# Redesigning a minibinder against a CheX-like protein

The target was a chemotaxis phosphatase CheX-like domain-containing protein from Desulfovibrionaceae.

Target sequence: MTEQLDLKAFLDALATRTRAFFAEELGIAVKEPLYHFDDVQKLDLRHLTAILSATGQLKLYLAYSFDAALIEAAFAAYTADLDIAEDERDDAIQETAGDIINIIVGNALADVAATGRAIALSPPIILTEAKSVMRHRGAKFASAELAAATGSLAIHLIGPGELFDDALEYVKE

Starting binder sequence: MSLYDLIDVEIEIEEIERDEDGNITYLELRVTISDDGGSVLAFEIDKYFKNDEEAEKFLRKLERIIRYLMNFILFIQDYEYR

Folding the sequences together gives this model.
Amino acid sequence: MTEQLDLKAFLDALATRTRAFFAEELGIAVKEPLYHFDDVQKLDLRHLTAILSATGQLKLYLAYSFDAALIEAAFAAYTADLDIAEDERDDAIQETAGDIINIIVGNALADVAATGRAIALSPPIILTEAKSVMRHRGAKFASAELAAATGSLAIHLIGPGELFDDALEYVKE
Amino acid sequence: MSLYDLIDVEIEIEEIERDEDGNITYLELRVTISDDGGSVLAFEIDKYFKNDEEAEKFLRKLERIIRYLMNFILFIQDYEYR
């Protein structure tokens, strides 16, 4: 058995750090996460999706997907002291999403790194044009949904199914 | 052997809409990324365009996205060989 990332701990750390960052840095209260480990083939994406790739012994994608109203509220809070031109607003929102996610994911990695190999992450790709992501044979999804007054976001882990069966759910048959 | 020899990116056009002058006004794509073990993920992407300038900007963005994803997969594969 190769040494493996604890995906359950990582997803929990991501959700916890997301809630903390939104509440403490942005002033946006976020409810307790709802976790989904269903064996689905397709995830519908929200308005803005940031995708990061994990590096290590695993091929793991990480996606943050935001309702429009929520990422716009985060943008307004994050850039409150900045004068951003209206014609630069869409680019600034995407940059804000990238910045926020880099901070949150970096903190979550620090929370889990003490017990295993560190995960190195790529810079995020920001997509507002992506409407879904589909898994192929051997890959699975695990998700956390977090709701705020202005809308919700989802955190998706996408990777090899064997890891998800062992790490996220210890269902014995 | 090029590092890209181990990664395959397939782009399928699912739908194209055009105006009366033949300019593309809507494009729906499926981007599939594969390694030597098979397909890993597919993304469904769509975009409406008001004019040719928007279409050109999107195509340049799409190229950067694909290159980024190819480089990431190559980085993962290089790490796994260590």

All structures and binding effects here were computed, and only experiments could confirm them.

## 1. F75I

With F75I, the binder was predicted to hold the target about as firmly. F75, on the binder's helix, had packed against target T55, which isoleucine only grazed. Binder R30 and A42 gained packing on target M134, perhaps compensating. The starting design remained the parent sequence.

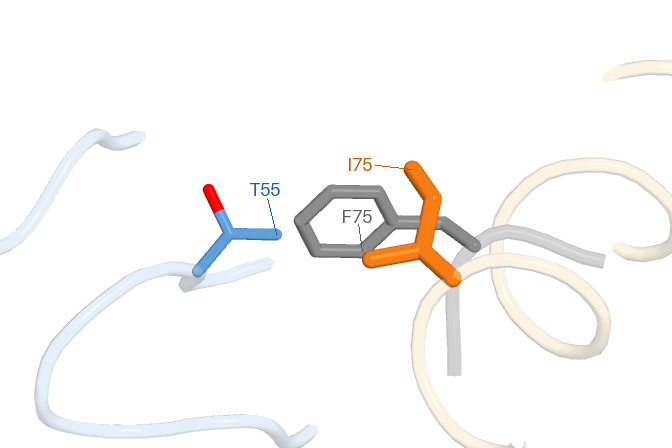
F75I near target T55, with the old side chain gray, the new one orange and target residues blue. These views use one predicted model apiece and draw its polar contacts as dashes; the discussion ignores those that don't recur across predictions.

## 2. V40Y

Consider V40Y, which left predicted binding about the same. V40, on the binder's third strand, had only brushed target H136 and A139. The variant could not be placed reliably, leaving the tie unexplained, and tyrosine was not kept.

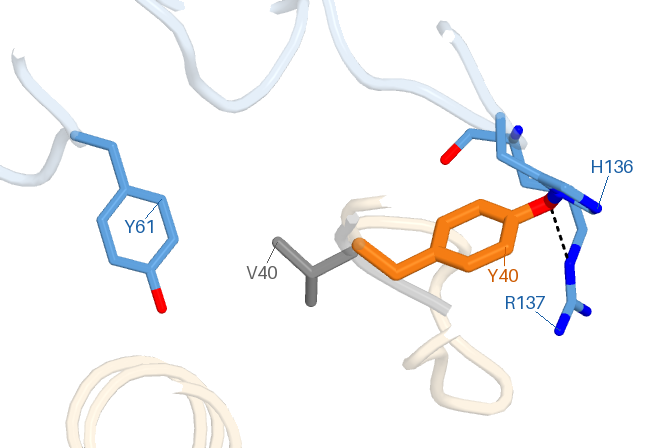
V40Y with target Y61, H136 and R137.

## 3. A42S/F72M

A42S/F72M was predicted to bind far more tightly than the parent sequence. On the third strand, serine preserved alanine's backbone hydrogen bond with target M134 and added packing and a hydrogen bond with target H136. On the helix, F72 had rested on target Y61. Methionine reached target I51, L52, S53, Y61 and I125, with a backbone hydrogen bond to S53.

A flexible chain may fit this largely hydrophobic surface better than a rigid ring, but neither replacement could be credited alone. Both entered the parent sequence.

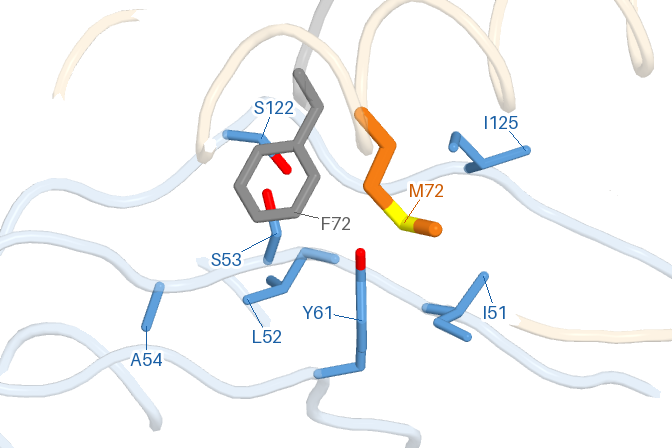
F72M among target I51, L52, S53, Y61 and I125.

## 4. K61Q

What K61Q produced was weaker predicted binding. K61, on the binder's helix, had hydrogen-bonded to target T128 and formed a salt bridge with target E129. Neutral glutamine scarcely reached E129, suggesting that the positive charge mattered beside this acidic loop. A new salt bridge between binder E80 and target K59 evidently did not compensate, and lysine stayed.

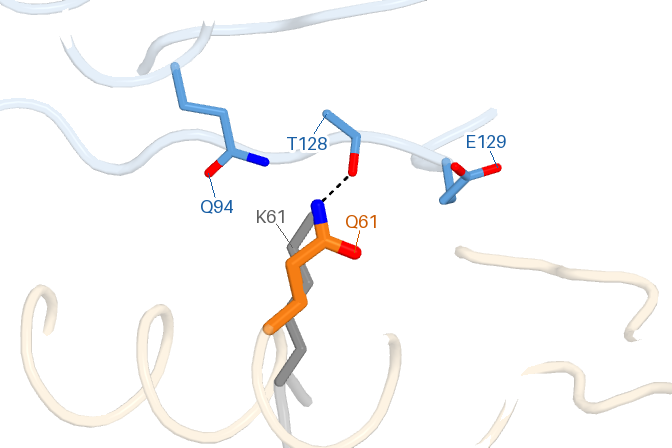
K61Q beside target T128 and E129.

## 5. S42L/F75N

Against the parent sequence, S42L/F75N lost heavily on predicted binding. It removed both the serine that hydrogen-bonded to target H136 and the ring that now lay across target T55, A120, L121 and S122. Either loss could have hurt, but no dependable pose emerged and the replacements were not separated. Both were discarded.

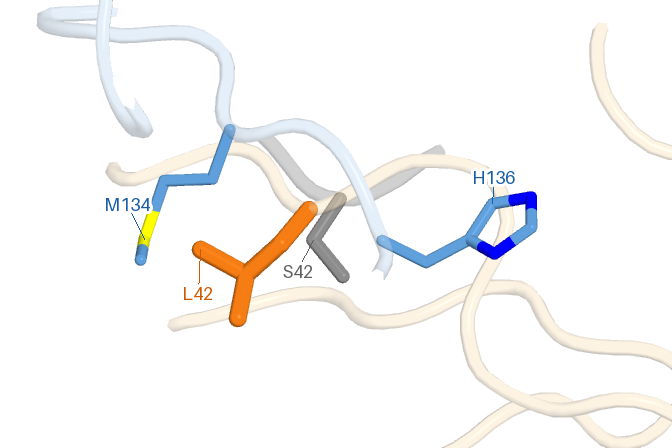
S42L near target M134 and H136.

## 6. R30M

As a result of R30M, predicted affinity fell. On the binder's second strand, methionine packed against target M134, which arginine had hardly contacted. Elsewhere, however, binder F43 left target L127, and binder K61 and M72 lost their hydrogen bonds to target T128 and S53. These losses may have outweighed the gains, so arginine was retained.

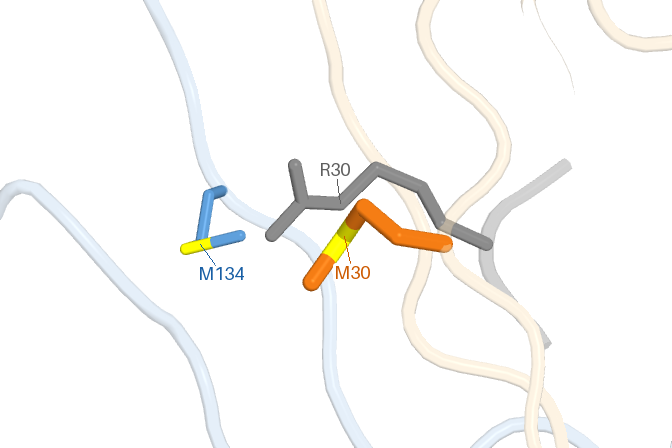
R30M next to target M134.

## 7. F75L

With F75L, the modelled binder held the target far less firmly. Leucine made no lasting contact where phenylalanine had covered target T55 and A120–S122. The pose shifted, and binder M72 lost its packing on target I51 and L52.

Isoleucine had been tolerated here earlier, when F75 packed only on target T55. The ring may have become more important once it covered a wider patch. F75 stayed.

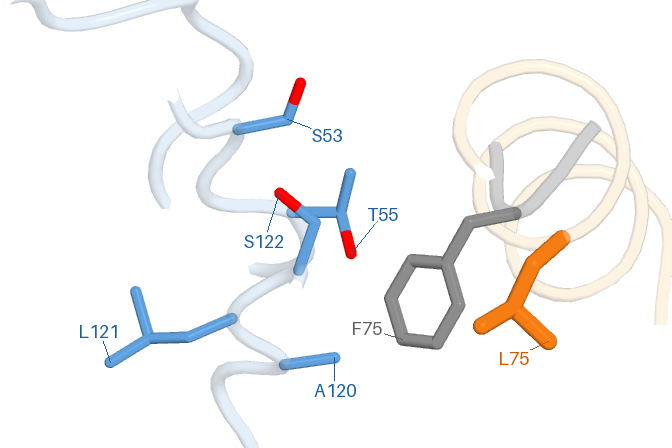
F75L with target T55, A120, L121 and S122.

## 8. L41M

Consider L41M, which made little difference to predicted binding. This third-strand position kept its packing on target Y61 and extended to target V133, while binder S42 stopped packing on target H136. Either hydrophobic side chain seemed adequate, and the parent sequence was unchanged.

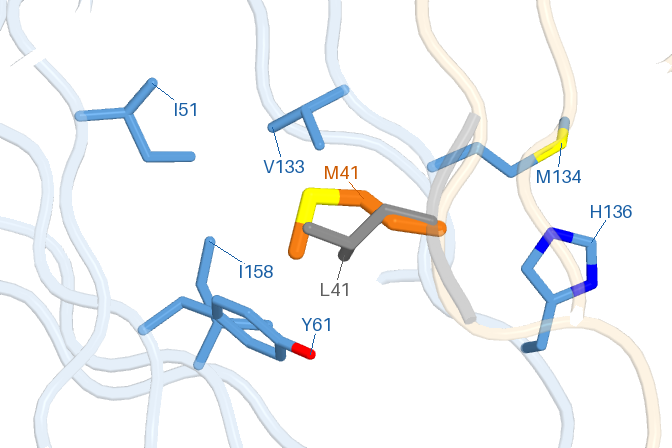
L41M near target Y61 and V133.

## 9. V40I

V40I was expected to bind more tightly than the parent sequence. Valine had by now settled against target Y61. In a shifted pose, isoleucine packed on target R137 and formed backbone hydrogen bonds with target H136 and R137, although some neighboring packing was lost. Isoleucine retains valine's strand-favoring branched shape, and its extra bulk may have helped extend the backbone pairing. It was carried forward.

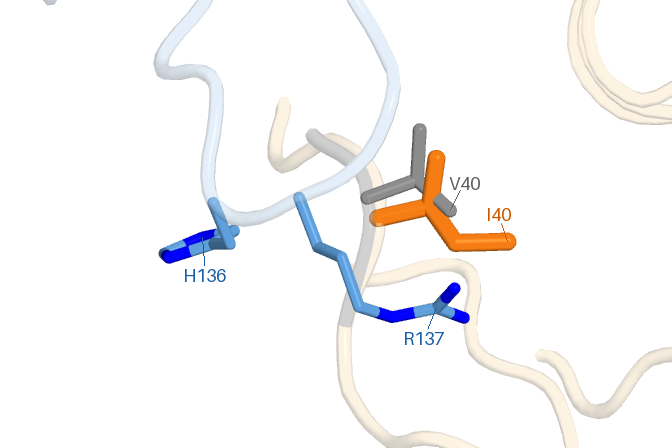
V40I beside target H136 and R137.

## 10. I76A

What I76A produced was tighter predicted binding. On the binder's helix, isoleucine had packed against target P160, whereas alanine met target Y61 as the pose moved again. Binder L41 returned to target Y61 and binder F43 packed on target I51 and L127, though the backbone bond between binder I40 and target R137 disappeared. The smaller side chain may have let the helix seat more closely. A76 joined the parent sequence.

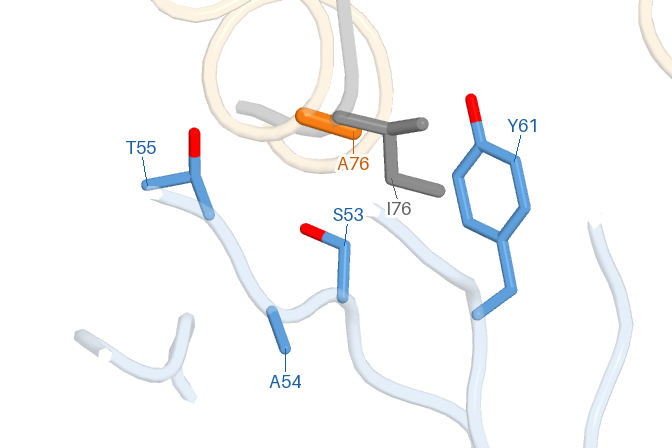
I76A with target S53, T55 and Y61.

## 11. M72Q/F75Y

Against the parent sequence, M72Q/F75Y was a large predicted loss. Glutamine gave up methionine's broad packing and only skimmed target S122, while tyrosine found no stable contact in the displaced pose. Both added polarity to the helix's hydrophobic face, a plausible cause, though their shares were unknown. Neither was kept.

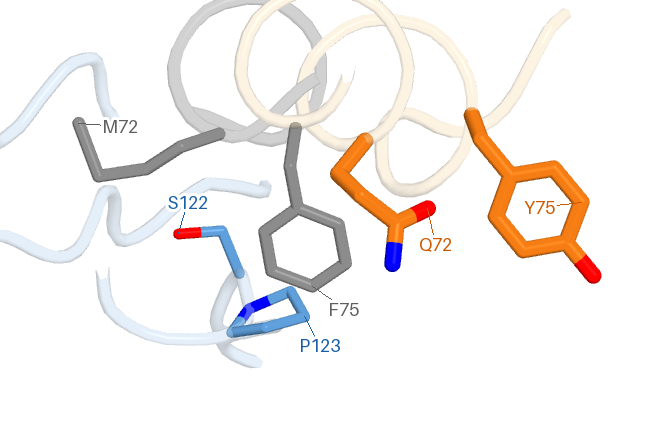
M72Q/F75Y near target S122 and P123.

## 12. L41V/F75Y

As a result of L41V/F75Y, predicted affinity dropped sharply. Valine still packed on target Y61, as leucine had, but tyrosine again lost phenylalanine's patch and the pose shifted. Binder M72 also left target I51. The recurrence cast suspicion on tyrosine's hydroxyl, although F75Y was never tested alone. The variant was dropped.

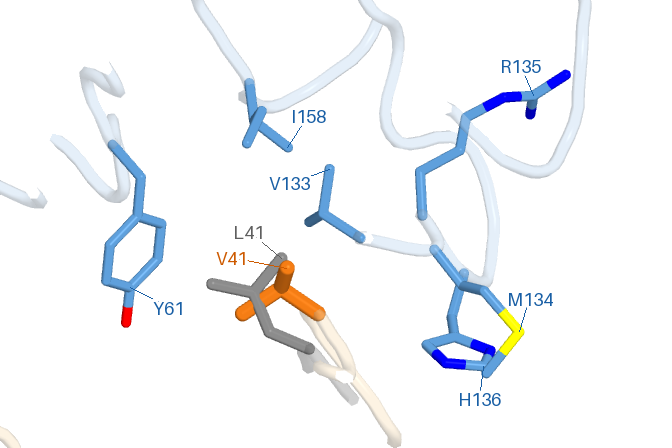
L41V with target Y61, V133 and I158.

## 13. I40H

With I40H, the binder was predicted to hold the target much less firmly. In the parent sequence, I40 packed on target Y61 and paired its backbone with target H136. Histidine only grazed target M134, R135 and H136, and binder K47 and K61 lost contacts with target E129 and T128, respectively. The polar ring may have disturbed the strand's alignment, and isoleucine stayed.

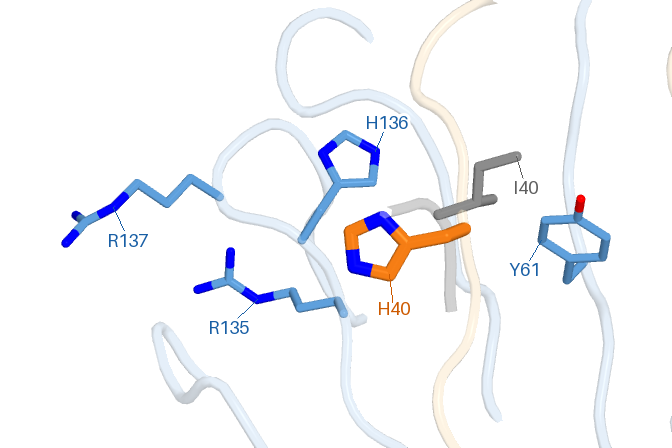
I40H near target Y61, R135 and H136.

## 14. S39D

Consider S39D, which left computed binding essentially unaltered. In the loop before the binder's third strand, aspartate packed on target H136 as serine had, but lost the backbone hydrogen bond to target R137. Its negative charge produced no salt bridge with that arginine. Serine was retained.

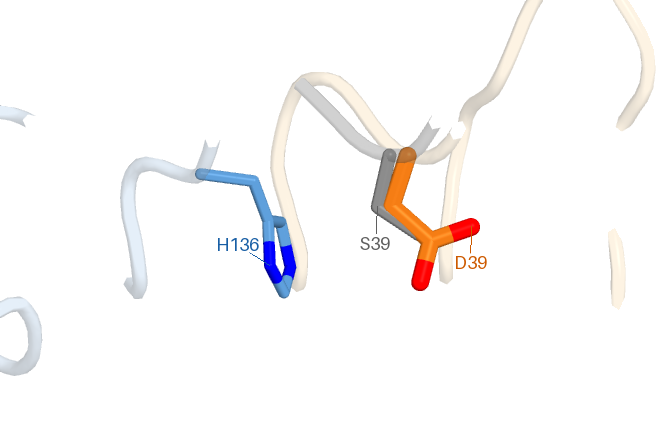
S39D beside target H136.

## 15. I40F

I40F was expected to bind far more loosely than the parent sequence. Phenylalanine packed on target H136 but lost isoleucine's backbone bond to it and the packing on target Y61. Together with histidine, this suggested that rings fitted poorly here in the current pose. The earlier tie with tyrosine came from a different parent sequence and an uncertain structure. I40 stayed.

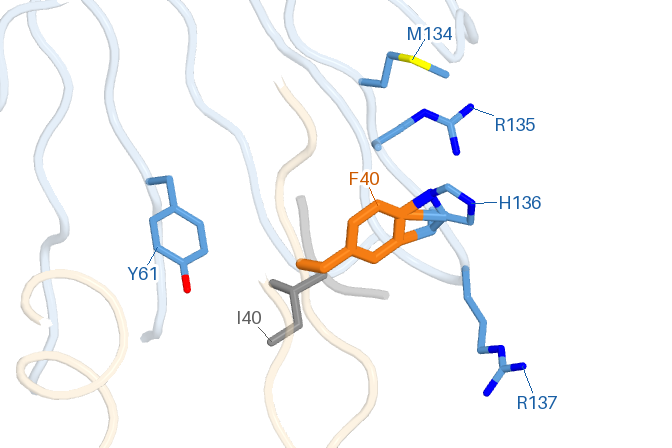
I40F with target Y61, H136 and R137.

## 16. I45F

What I45F produced was stronger predicted binding. On the third strand, phenylalanine packed against target E129 and A130, just as isoleucine had. Nearby, binder D46 gained packing on target K131, and binder K47 formed a salt bridge with target E129. The larger ring may have helped position these neighbors. It was kept.

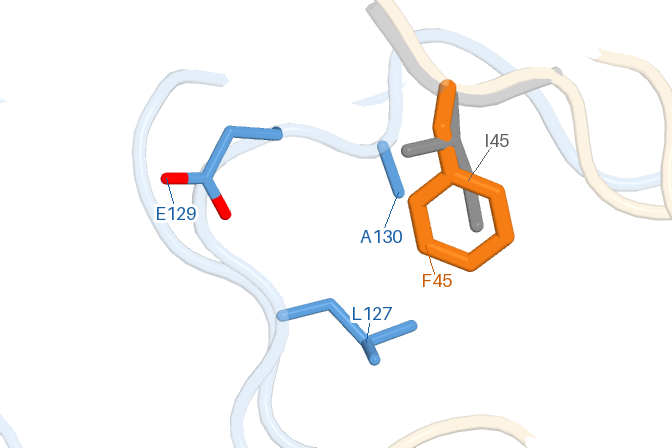
I45F near target L127, E129 and A130.

## The resulting design

The best design carried V40I/A42S/I45F/F72M/I76A. It was predicted to bind far better than the starting binder, with a confidently modelled interface.

Final binder sequence: MSLYDLIDVEIEIEEIERDEDGNITYLELRVTISDDGGSILSFEFDKYFKNDEEAEKFLRKLERIIRYLMNMILFAQDYEYR

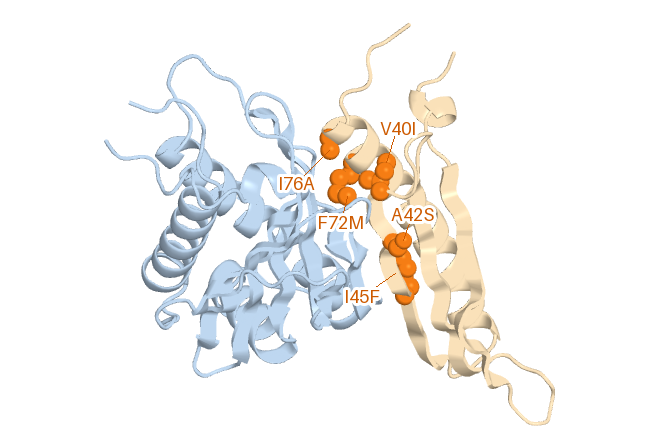
The final complex, with the target pale blue, the binder pale orange and side chains differing from the start as orange spheres.

## What this target wants from a binder

The predictions favored a binder strand paired with target E129–M134 through the backbones of binder S42, E44 and D46. Along it, they favored a branched aliphatic residue at 40, leucine or methionine at 41, and phenylalanine at 45. Binder S42 offered a hydrogen bond to target H136, and binder F43 covered target I51, L127 and V133.

On the binder's helix, the preferred arrangement was flexible, hydrophobic M72 over target I51–S53, Y61 and I125, aromatic F75 over target T55 and A120–S122, and small A76 against target Y61. Complementary charges surrounded this packing: binder K47 and K61 paired with target E129, binder E28 with target K131, and binder E44 with target K42.

The predictions disfavored histidine or phenylalanine at binder position 40, methionine at 30, uncharged glutamine at 61, and leucine at 75. Polar replacements at 72 and 75 also looked risky, although they appeared only in combinations.